A binder for a helical surface of mixed character has to cover exposed hydrocarbon while accommodating the charged groups beside it. The DUF4219 domain-containing protein of Popillia japonica posed this problem for a 73-residue, three-helix minibinder. All structures were predicted, and every statement about binding rests on computation rather than experiment.

Target sequence: MAAESHNVLSRNNLNNNNWNVWKFQMKVILMAKDLYHIVNGTDNQPTEDTELIAKWKLRDAKAQETLVTRMEEGPLAQRSFACEMWKKLESIYDWQSVVSKHLLNEQFYNVRFDGDVNNFITKVTNICAKIKQQGDEIPERMVMTKILMALSERFRAWESVPSDIQDVNHYIQDS

Starting binder: SEEKAEIKESMKKLVKTFSPDHAEVLKGFFDAFLSPLESEEEGEPEEELPEKQKRLLRHFRQKWKELEEKEKQ

A model of the two together, with the target as the first chain:
């Protein structure tokens, strides 16, 4: 019973490709154990009362064990509290999330209308949904402008489209 | 035809994902974009298509300007 539960929980060990999923699952596990607030740094070590300090240290040790047992052999934080281990993991792996955001923004910038309206709408919608999933968002005006610019290139009414729509590329490059 | 109906439906779904002010502007553009397709279904004279599209594009341009003024705030 306990061995099977432990083995299932170790199934999704942290690696270079699963940070966002691992982080979410770890938050759920830590909340279920009533340890998340120690990990996120909002439940700090008490400054007085030896018994409260000892109880807090025990909970911190359990939080550290929960983190370490779900990591592949890699960065280890020795002489650290669980919140310090968490911040170190964020500093290592959040950079990968930043790279992913830049790649998605570039995909949005490069979407073009190829003559198939349904395919174009699907591509724009999917890219925007992926960007939202990463915790970011392209302003609605920029999404609308991208759609207008891409579709209007197929009409000889280009001069009727506001000239500031052509600045979509400038806006994306400055972000 | 059936492909034209699918395009209209996809555009309607997309417009619903925007806030009302942006949705109205986008819908105005889609009306202009779709006007040649609707005329083909109805069998209207070819010469009338450019004028209908020009009118719809002027309406779209007006709505776009109104949106820009609101968003400067």
């Amino acid at each position: 019973m306990a061995a099977e539960s432990h083995n299932v929980l170790s199934r999704n060990n942290l690696n270079n490709n699963n940070w966002n999923v691992w982080k979410f699952q770890m938050k759920v596990i830590l909340m279920a154990k009533d340890l998340y607030h120690i990990v996120n740094g909002t439940d700090n070590q008490p400054t007085e009362d030896t018994e409260l300090i000892a109880k807090w240290k025990l909970r911190d040790a359990k939080a550290q064990e929960t983190l370490v047992t779900r990591m592949e052999e890699g960065p280890l934080a020795q002489r650290s509290f669980a919140c310090e281990m968490w911040k170190k993991l964020e500093s290592i792996y959040d950079w990968q999330s930043v790279v992913s955001k830049h790649l998605l923004n570039e995909q949005f910038y490069n979407v073009r209308f190829d003559g198939d309206v349904n395919n174009f709408i699907t591509k724009v919608t999917n890219i925007c949904a992926k960007i939202k999933q990463q915790g970011d968002e392209i302003p609605e005006r920029m999404v609308m402008t991208k759609i207008l610019m891409a579709l209007s290139e197929r009409f000889r009414a280009w001069e009727s489209v506001p000239s500031d729509i052509q600045d979509v590329n400038h806006y994306i490059q400055d972000s | 035809s059936e492909e034209k109906a699918e395009i209209k439906e996809s555009m309607k779904k997309l417009v619903k994902t925007f806030s009302p002010d942006h949705a109205e502007v986008l819908k105005g553009f889609f009306d202009a974009f779709l006007s040649p397709l609707e005329s083909e279904e109805e069998g209207e004279p070819e010469e009338e298509l450019p004028e209908k599209q020009k009118r719809l594009l002027r309406h779209f341009r007006q709505k776009w300007k109104e949106l820009e003024e609101k968003e400067k705030q």

Below, residues numbered up to 73 belong to the binder, and those above 100 to the target. Initially, Leu14, Phe18 and the nonpolar face of helix 2 covered a patch that included Met144, Ile147, Leu148 and Leu151, while Ser19 and His22 hydrogen-bonded to Glu140. Each variant was compared with the parent sequence, the best design up to that point.

Leu26Glu + Phe33Ile greatly weakened predicted affinity. Leu26 had rested on Met144, and Phe33 on Val117, Leu151 and Phe155. The variant could not be placed reliably on the target. Either burying a carboxylate or losing the ring could have been responsible.

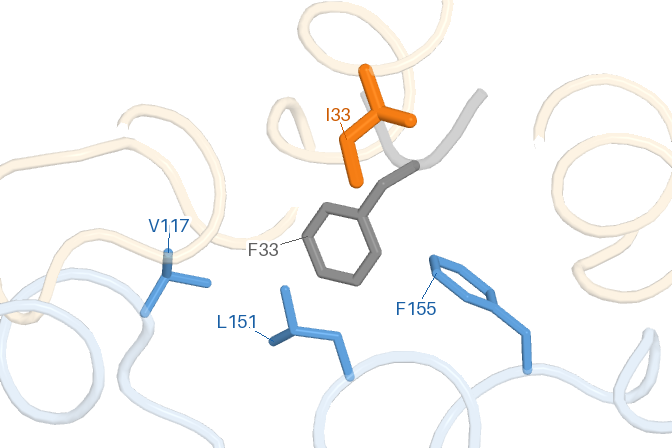
Phe33Ile overlaid on the earlier pose near Val117, Leu151 and Phe155, with the old side chain gray, the new one orange and target residues blue. Each close-up shows one of several predicted models, with close polar atoms joined by dashes; the text goes by what most predictions agree on, which may be fewer bonds.

With Phe18Tyr + Phe29Trp, modelled binding fell far below that of the parent sequence. Phe18 had contacted Glu140, Val143 and Met144, and Phe29 had covered Leu148 and Leu151. Again no dependable complex emerged; the added hydroxyl or the larger indole may have fitted poorly.

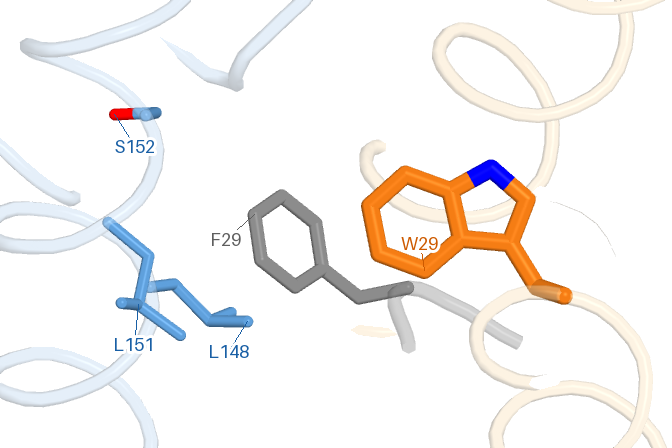
Phe29Trp overlaid on the earlier pose near Leu148, Leu151 and Ser152.

The outcome of Phe60Gln was a predicted gain in binding. Phe60 had lain against Leu148, whereas the glutamine made no lasting target contact. The binder repositioned, and Leu26 and Phe33 reached Leu148, although Phe29 left Leu151 and Phe33 left Val117. Removing the ring perhaps let helix 2 seat better. This variant became the parent sequence.

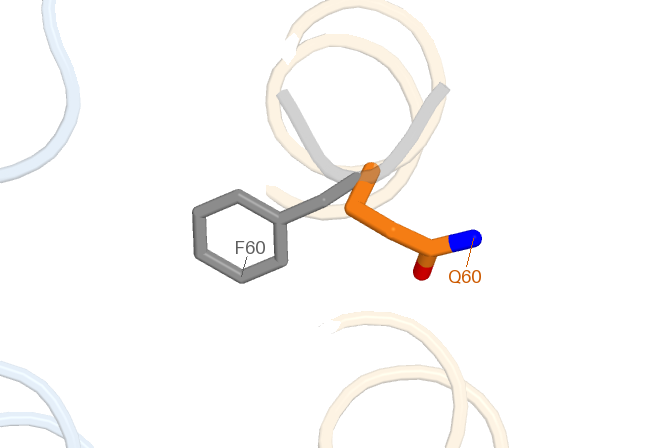
Phe60Gln, with the old binder overlaid on the new pose and no target residue close enough to draw.

Glu71Arg left predicted affinity about where it was. A salt bridge to Arg141 gave way to two neighboring positive charges, while Phe30 gained Ile121 and Phe33 lost Leu148. The bridge apparently contributed little. The parent sequence was retained.

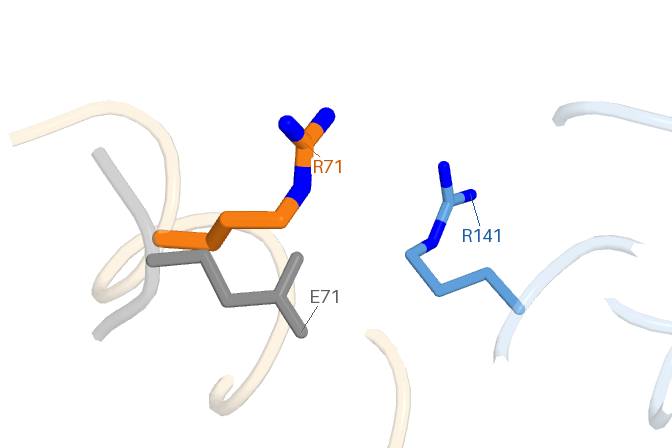
Glu71Arg near Arg141, with the old binder overlaid on the new pose.

For Leu57Arg, computed binding went down. The leucine had no persistent partner on the target; the arginine contacted Glu159 and hydrogen-bonded to Ser160. However, the binder moved, separating Leu26 from Leu148 and Phe33 from Phe155. The new polar contacts seemingly did not repay that rearrangement.

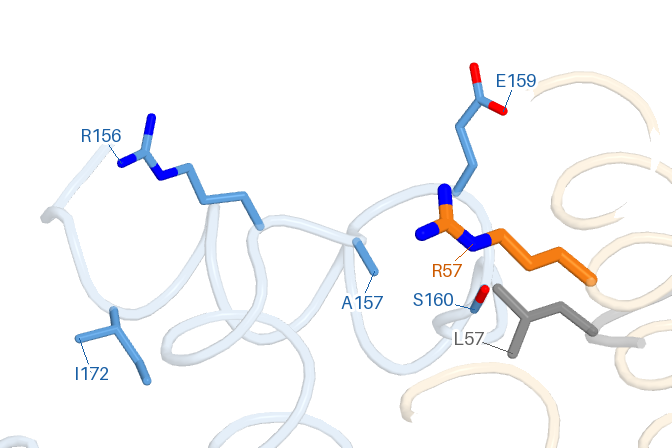
Leu57Arg near Arg156, Glu159 and Ser160.

The result of Lys52Arg + Trp64Met was a loss of predicted binding. Neither side chain at position 52 engaged the target consistently. Trp64 had spanned Arg141, Met144 and Tyr171, but methionine reached only Met144, making the missing indole the likelier cause.

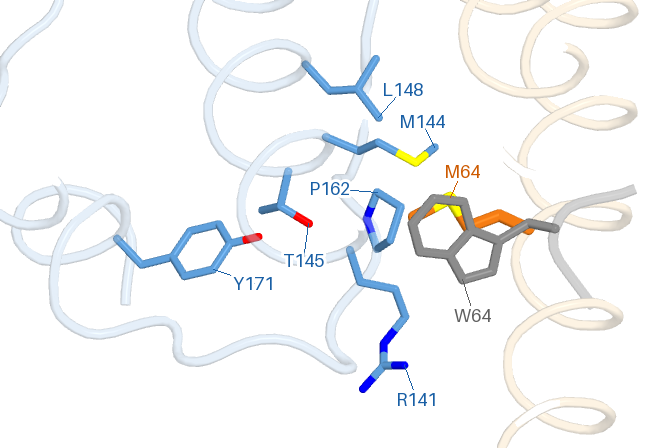
Trp64Met near Arg141, Met144 and Tyr171.

Phe33Tyr + Pro50Gln lowered the expected affinity. Phe33 had touched Leu148, Leu151, Ser152 and Phe155; in a shifted complex, tyrosine met only Val117 and Leu151. Position 50 stayed clear of the target. A hydroxyl may have been unwelcome in this largely nonpolar patch, though replacing the proline could also have altered helix 3.

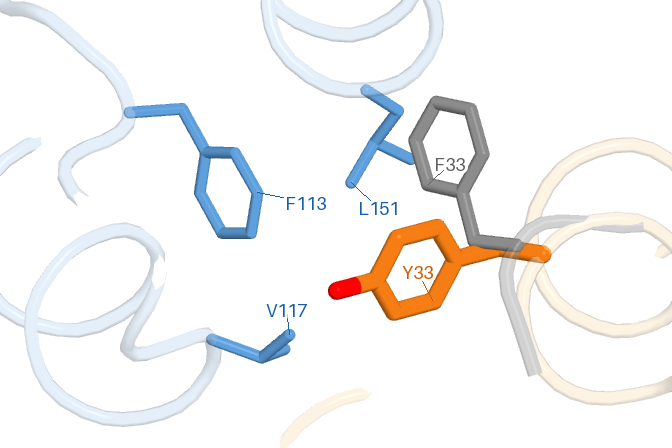
Phe33Tyr near Phe113, Val117 and Leu151, with the old binder overlaid on the new pose.

With Gln53Phe, modelled binding dropped sharply. The glutamine's hydrogen bond to the Phe155 backbone was exchanged for a ring contact with Ile165. The binder shifted, bringing Phe33 to Val168 and both Leu57 and Arg61 to Tyr171. These contacts did not readily explain so large a loss.

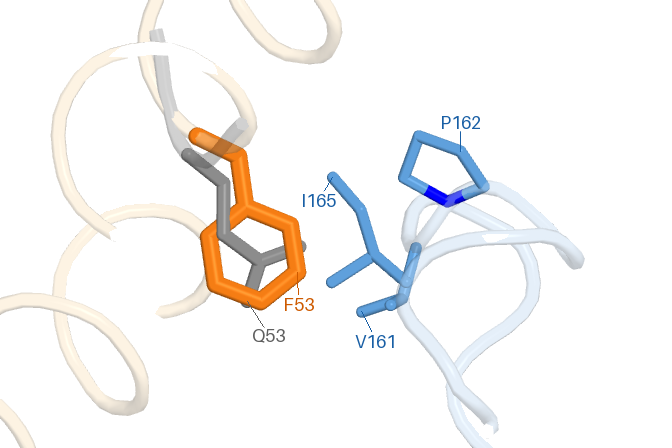
Gln53Phe near Val161, Pro162 and Ile165, with the old binder overlaid on the new pose.

His22Ser resulted in weaker predicted binding. Serine preserved the hydrogen bond to Glu140 and the contact with Met144, but no longer lay against Glu140 as the imidazole had, and the binder moved. The ring probably supplied useful surface as well as a hydrogen bond.

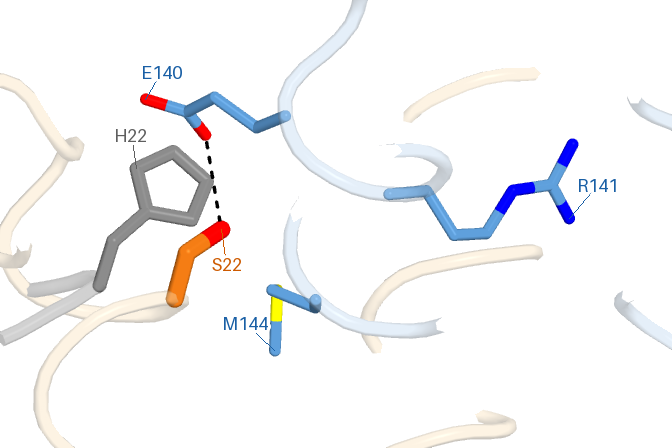
His22Ser near Glu140, Arg141 and Met144.

Phe29Ile greatly reduced computed affinity. Isoleucine still touched Leu148, but the binder shifted and Phe33 lost its own contact there. Since the larger tryptophan had also appeared in a poor variant, this position may have required the particular shape of a phenyl ring.

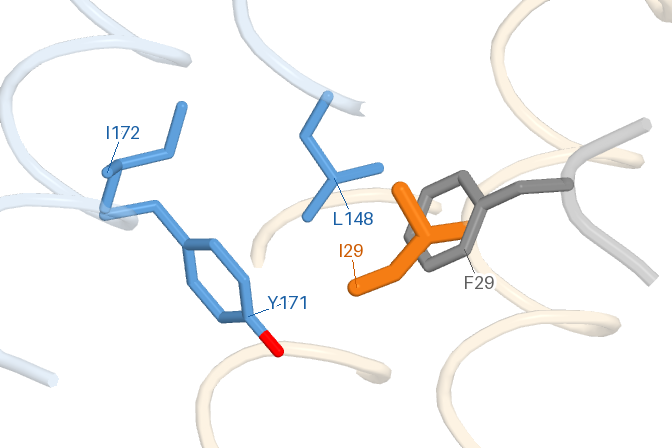
Phe29Ile near Leu148, Tyr171 and Ile172.

With Trp64Met alone, predicted binding declined. Methionine reached Arg141 and Met144 but not Tyr171, and both Leu26 and Phe33 came away from Leu148. The substitution was thus unfavorable without Lys52Arg, suggesting that the broad, rigid indole helped hold the interface in register.

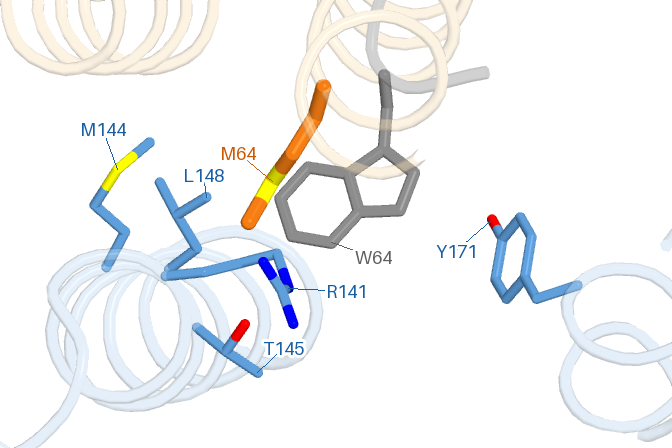
Trp64Met near Arg141, Met144, Leu148 and Tyr171.

The outcome of Leu57Arg + Gln60Phe was a large predicted loss. As before, position 57 made no lasting contact, and the restored phenylalanine only grazed Val168. Glu3 and Lys4 reached Trp158, but Phe30 lost Ile147 and Phe33 lost Leu148 and Leu151. Both residues had already been disfavored separately, and together they appeared to displace helix 2.

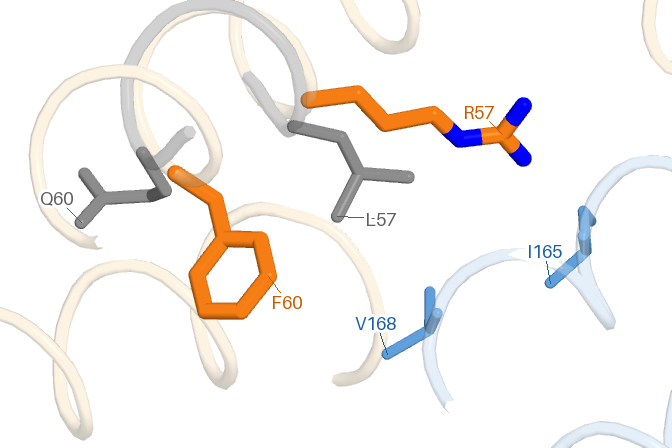
Leu57Arg + Gln60Phe near Ile165 and Val168, with the old binder overlaid on the new pose.

Glu3Tyr + Leu57Arg weakened modelled affinity. Neither original residue had held the target. The tyrosine merely brushed Asp116, while the arginine formed a salt bridge with Glu159 as the binder shifted. The shared Arg57 was a plausible cause, although the contacts gave no clear reason.

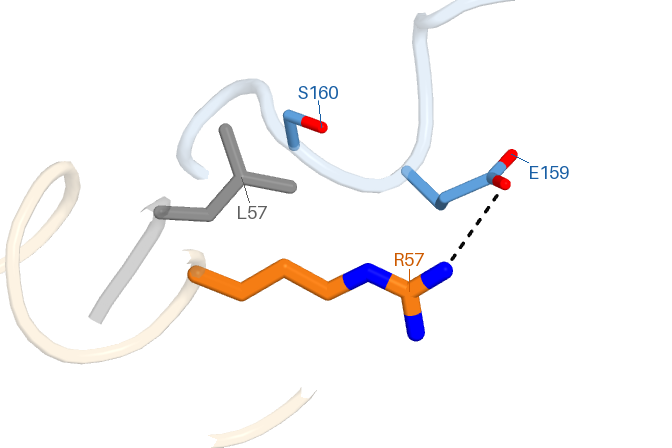
Leu57Arg near Glu159 and Ser160, with the old binder overlaid on the new pose.

With Ser10Ala + Gln53Phe, predicted binding rose. Position 10 lost its hydrogen bond to Asn118 and only skimmed Asn118 and Ile121. Phe53 gave up the glutamine's backbone hydrogen bond but now nestled among Phe155, Ile165 and Val168. Glu3 and Lys4 gained Trp158 and Phe29 gained Tyr171, while the bridge from Glu71 to Arg141 disappeared.

Because Gln53Phe alone had fared badly in the same parent sequence, its success depended on Ala10, which was never tried alone. Releasing the serine's hydrogen bond may have allowed an orientation that suited the ring. Both substitutions entered the parent sequence.

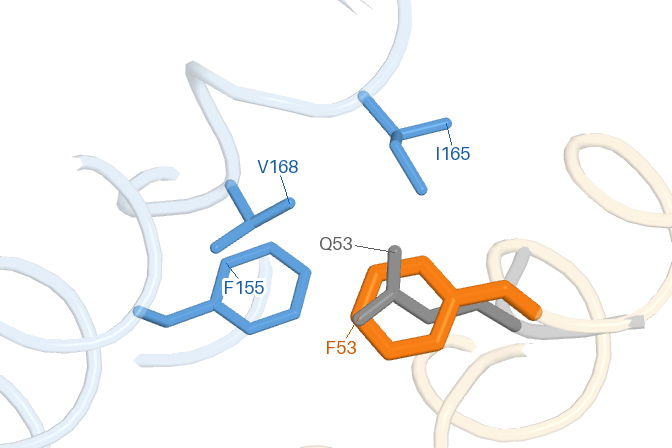
Gln53Phe near Phe155, Ile165 and Val168, with the old binder overlaid on the new pose.

Glu6Asp + Lys54Tyr produced a large loss of computed binding. Position 6 remained at the fringe of Asn118. Lys54 had contacted Ile165; tyrosine kept that contact, reached Tyr171 and hydrogen-bonded to the backbone of Asp164 and Ile165. Yet Phe29 lost Tyr171, Phe30 lost Ile121, and Arg61 lost its hydrogen bond to the Ile172 backbone. The tyrosine may have disturbed its neighbors, or aspartate may have destabilized helix 1.

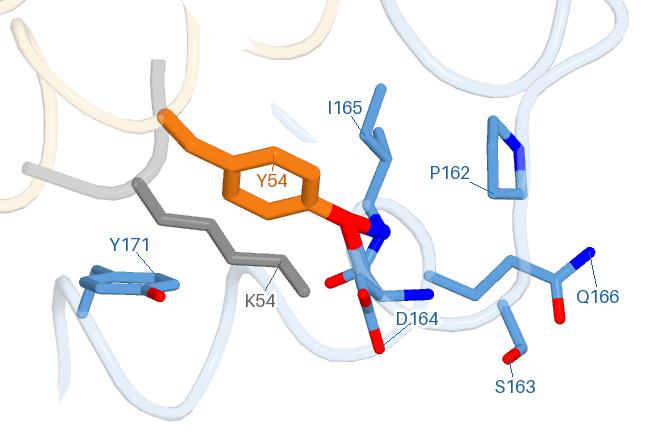
Lys54Tyr near Asp164, Ile165 and Tyr171.

Arg61Leu severely weakened predicted affinity. The arginine had lain along Tyr171 and Gln173, hydrogen-bonded to the Ile172 backbone and formed a salt bridge with Asp174. Leucine, incapable of either polar interaction, contacted Asp164 and Val168 instead. Glu3 and Lys4 also left Trp158, suggesting that the arginine had helped orient the whole binder.

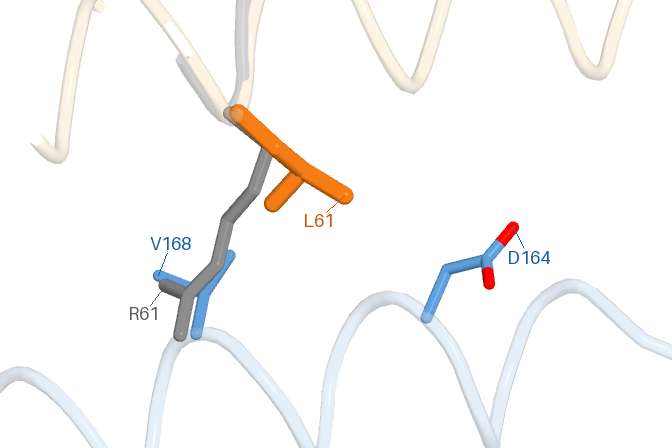
Arg61Leu near Asp164 and Val168, with the old binder overlaid on the new pose.

The best design carried Ser10Ala + Gln53Phe + Phe60Gln. It had a confidently modelled interface and was predicted to bind far better than the starting design.

Final binder: SEEKAEIKEAMKKLVKTFSPDHAEVLKGFFDAFLSPLESEEEGEPEEELPEKFKRLLRHQRQKWKELEEKEKQ

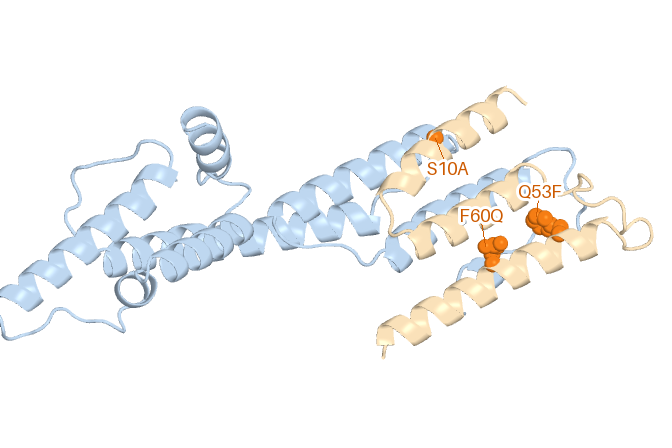
The final complex, with the target pale blue, the binder pale orange and the substituted side chains as orange spheres.

For this target, the predictions favored a nonpolar center, with Leu26, Phe29, Phe30 and Phe33 covering the patch around Leu148 and Leu151, and Leu14 and Phe18 extending it toward Ile121 and Val143. Large rings were preferred at His22, against Glu140, and at Trp64, over Arg141 and Met144. Arg61 supplied the reach and charge for Ile172 and Asp174. Glutamine was preferred at position 60, and phenylalanine at position 53 only alongside Ala10.

The models disfavored smaller side chains at positions 22, 29 and 64, leucine at 61, and arginine at 57. Paired substitutions also counseled caution about polar groups at 18, 26 and 33 and tyrosine at 54. Extra hydrogen bonds or salt bridges at the rim did not by themselves improve predicted binding.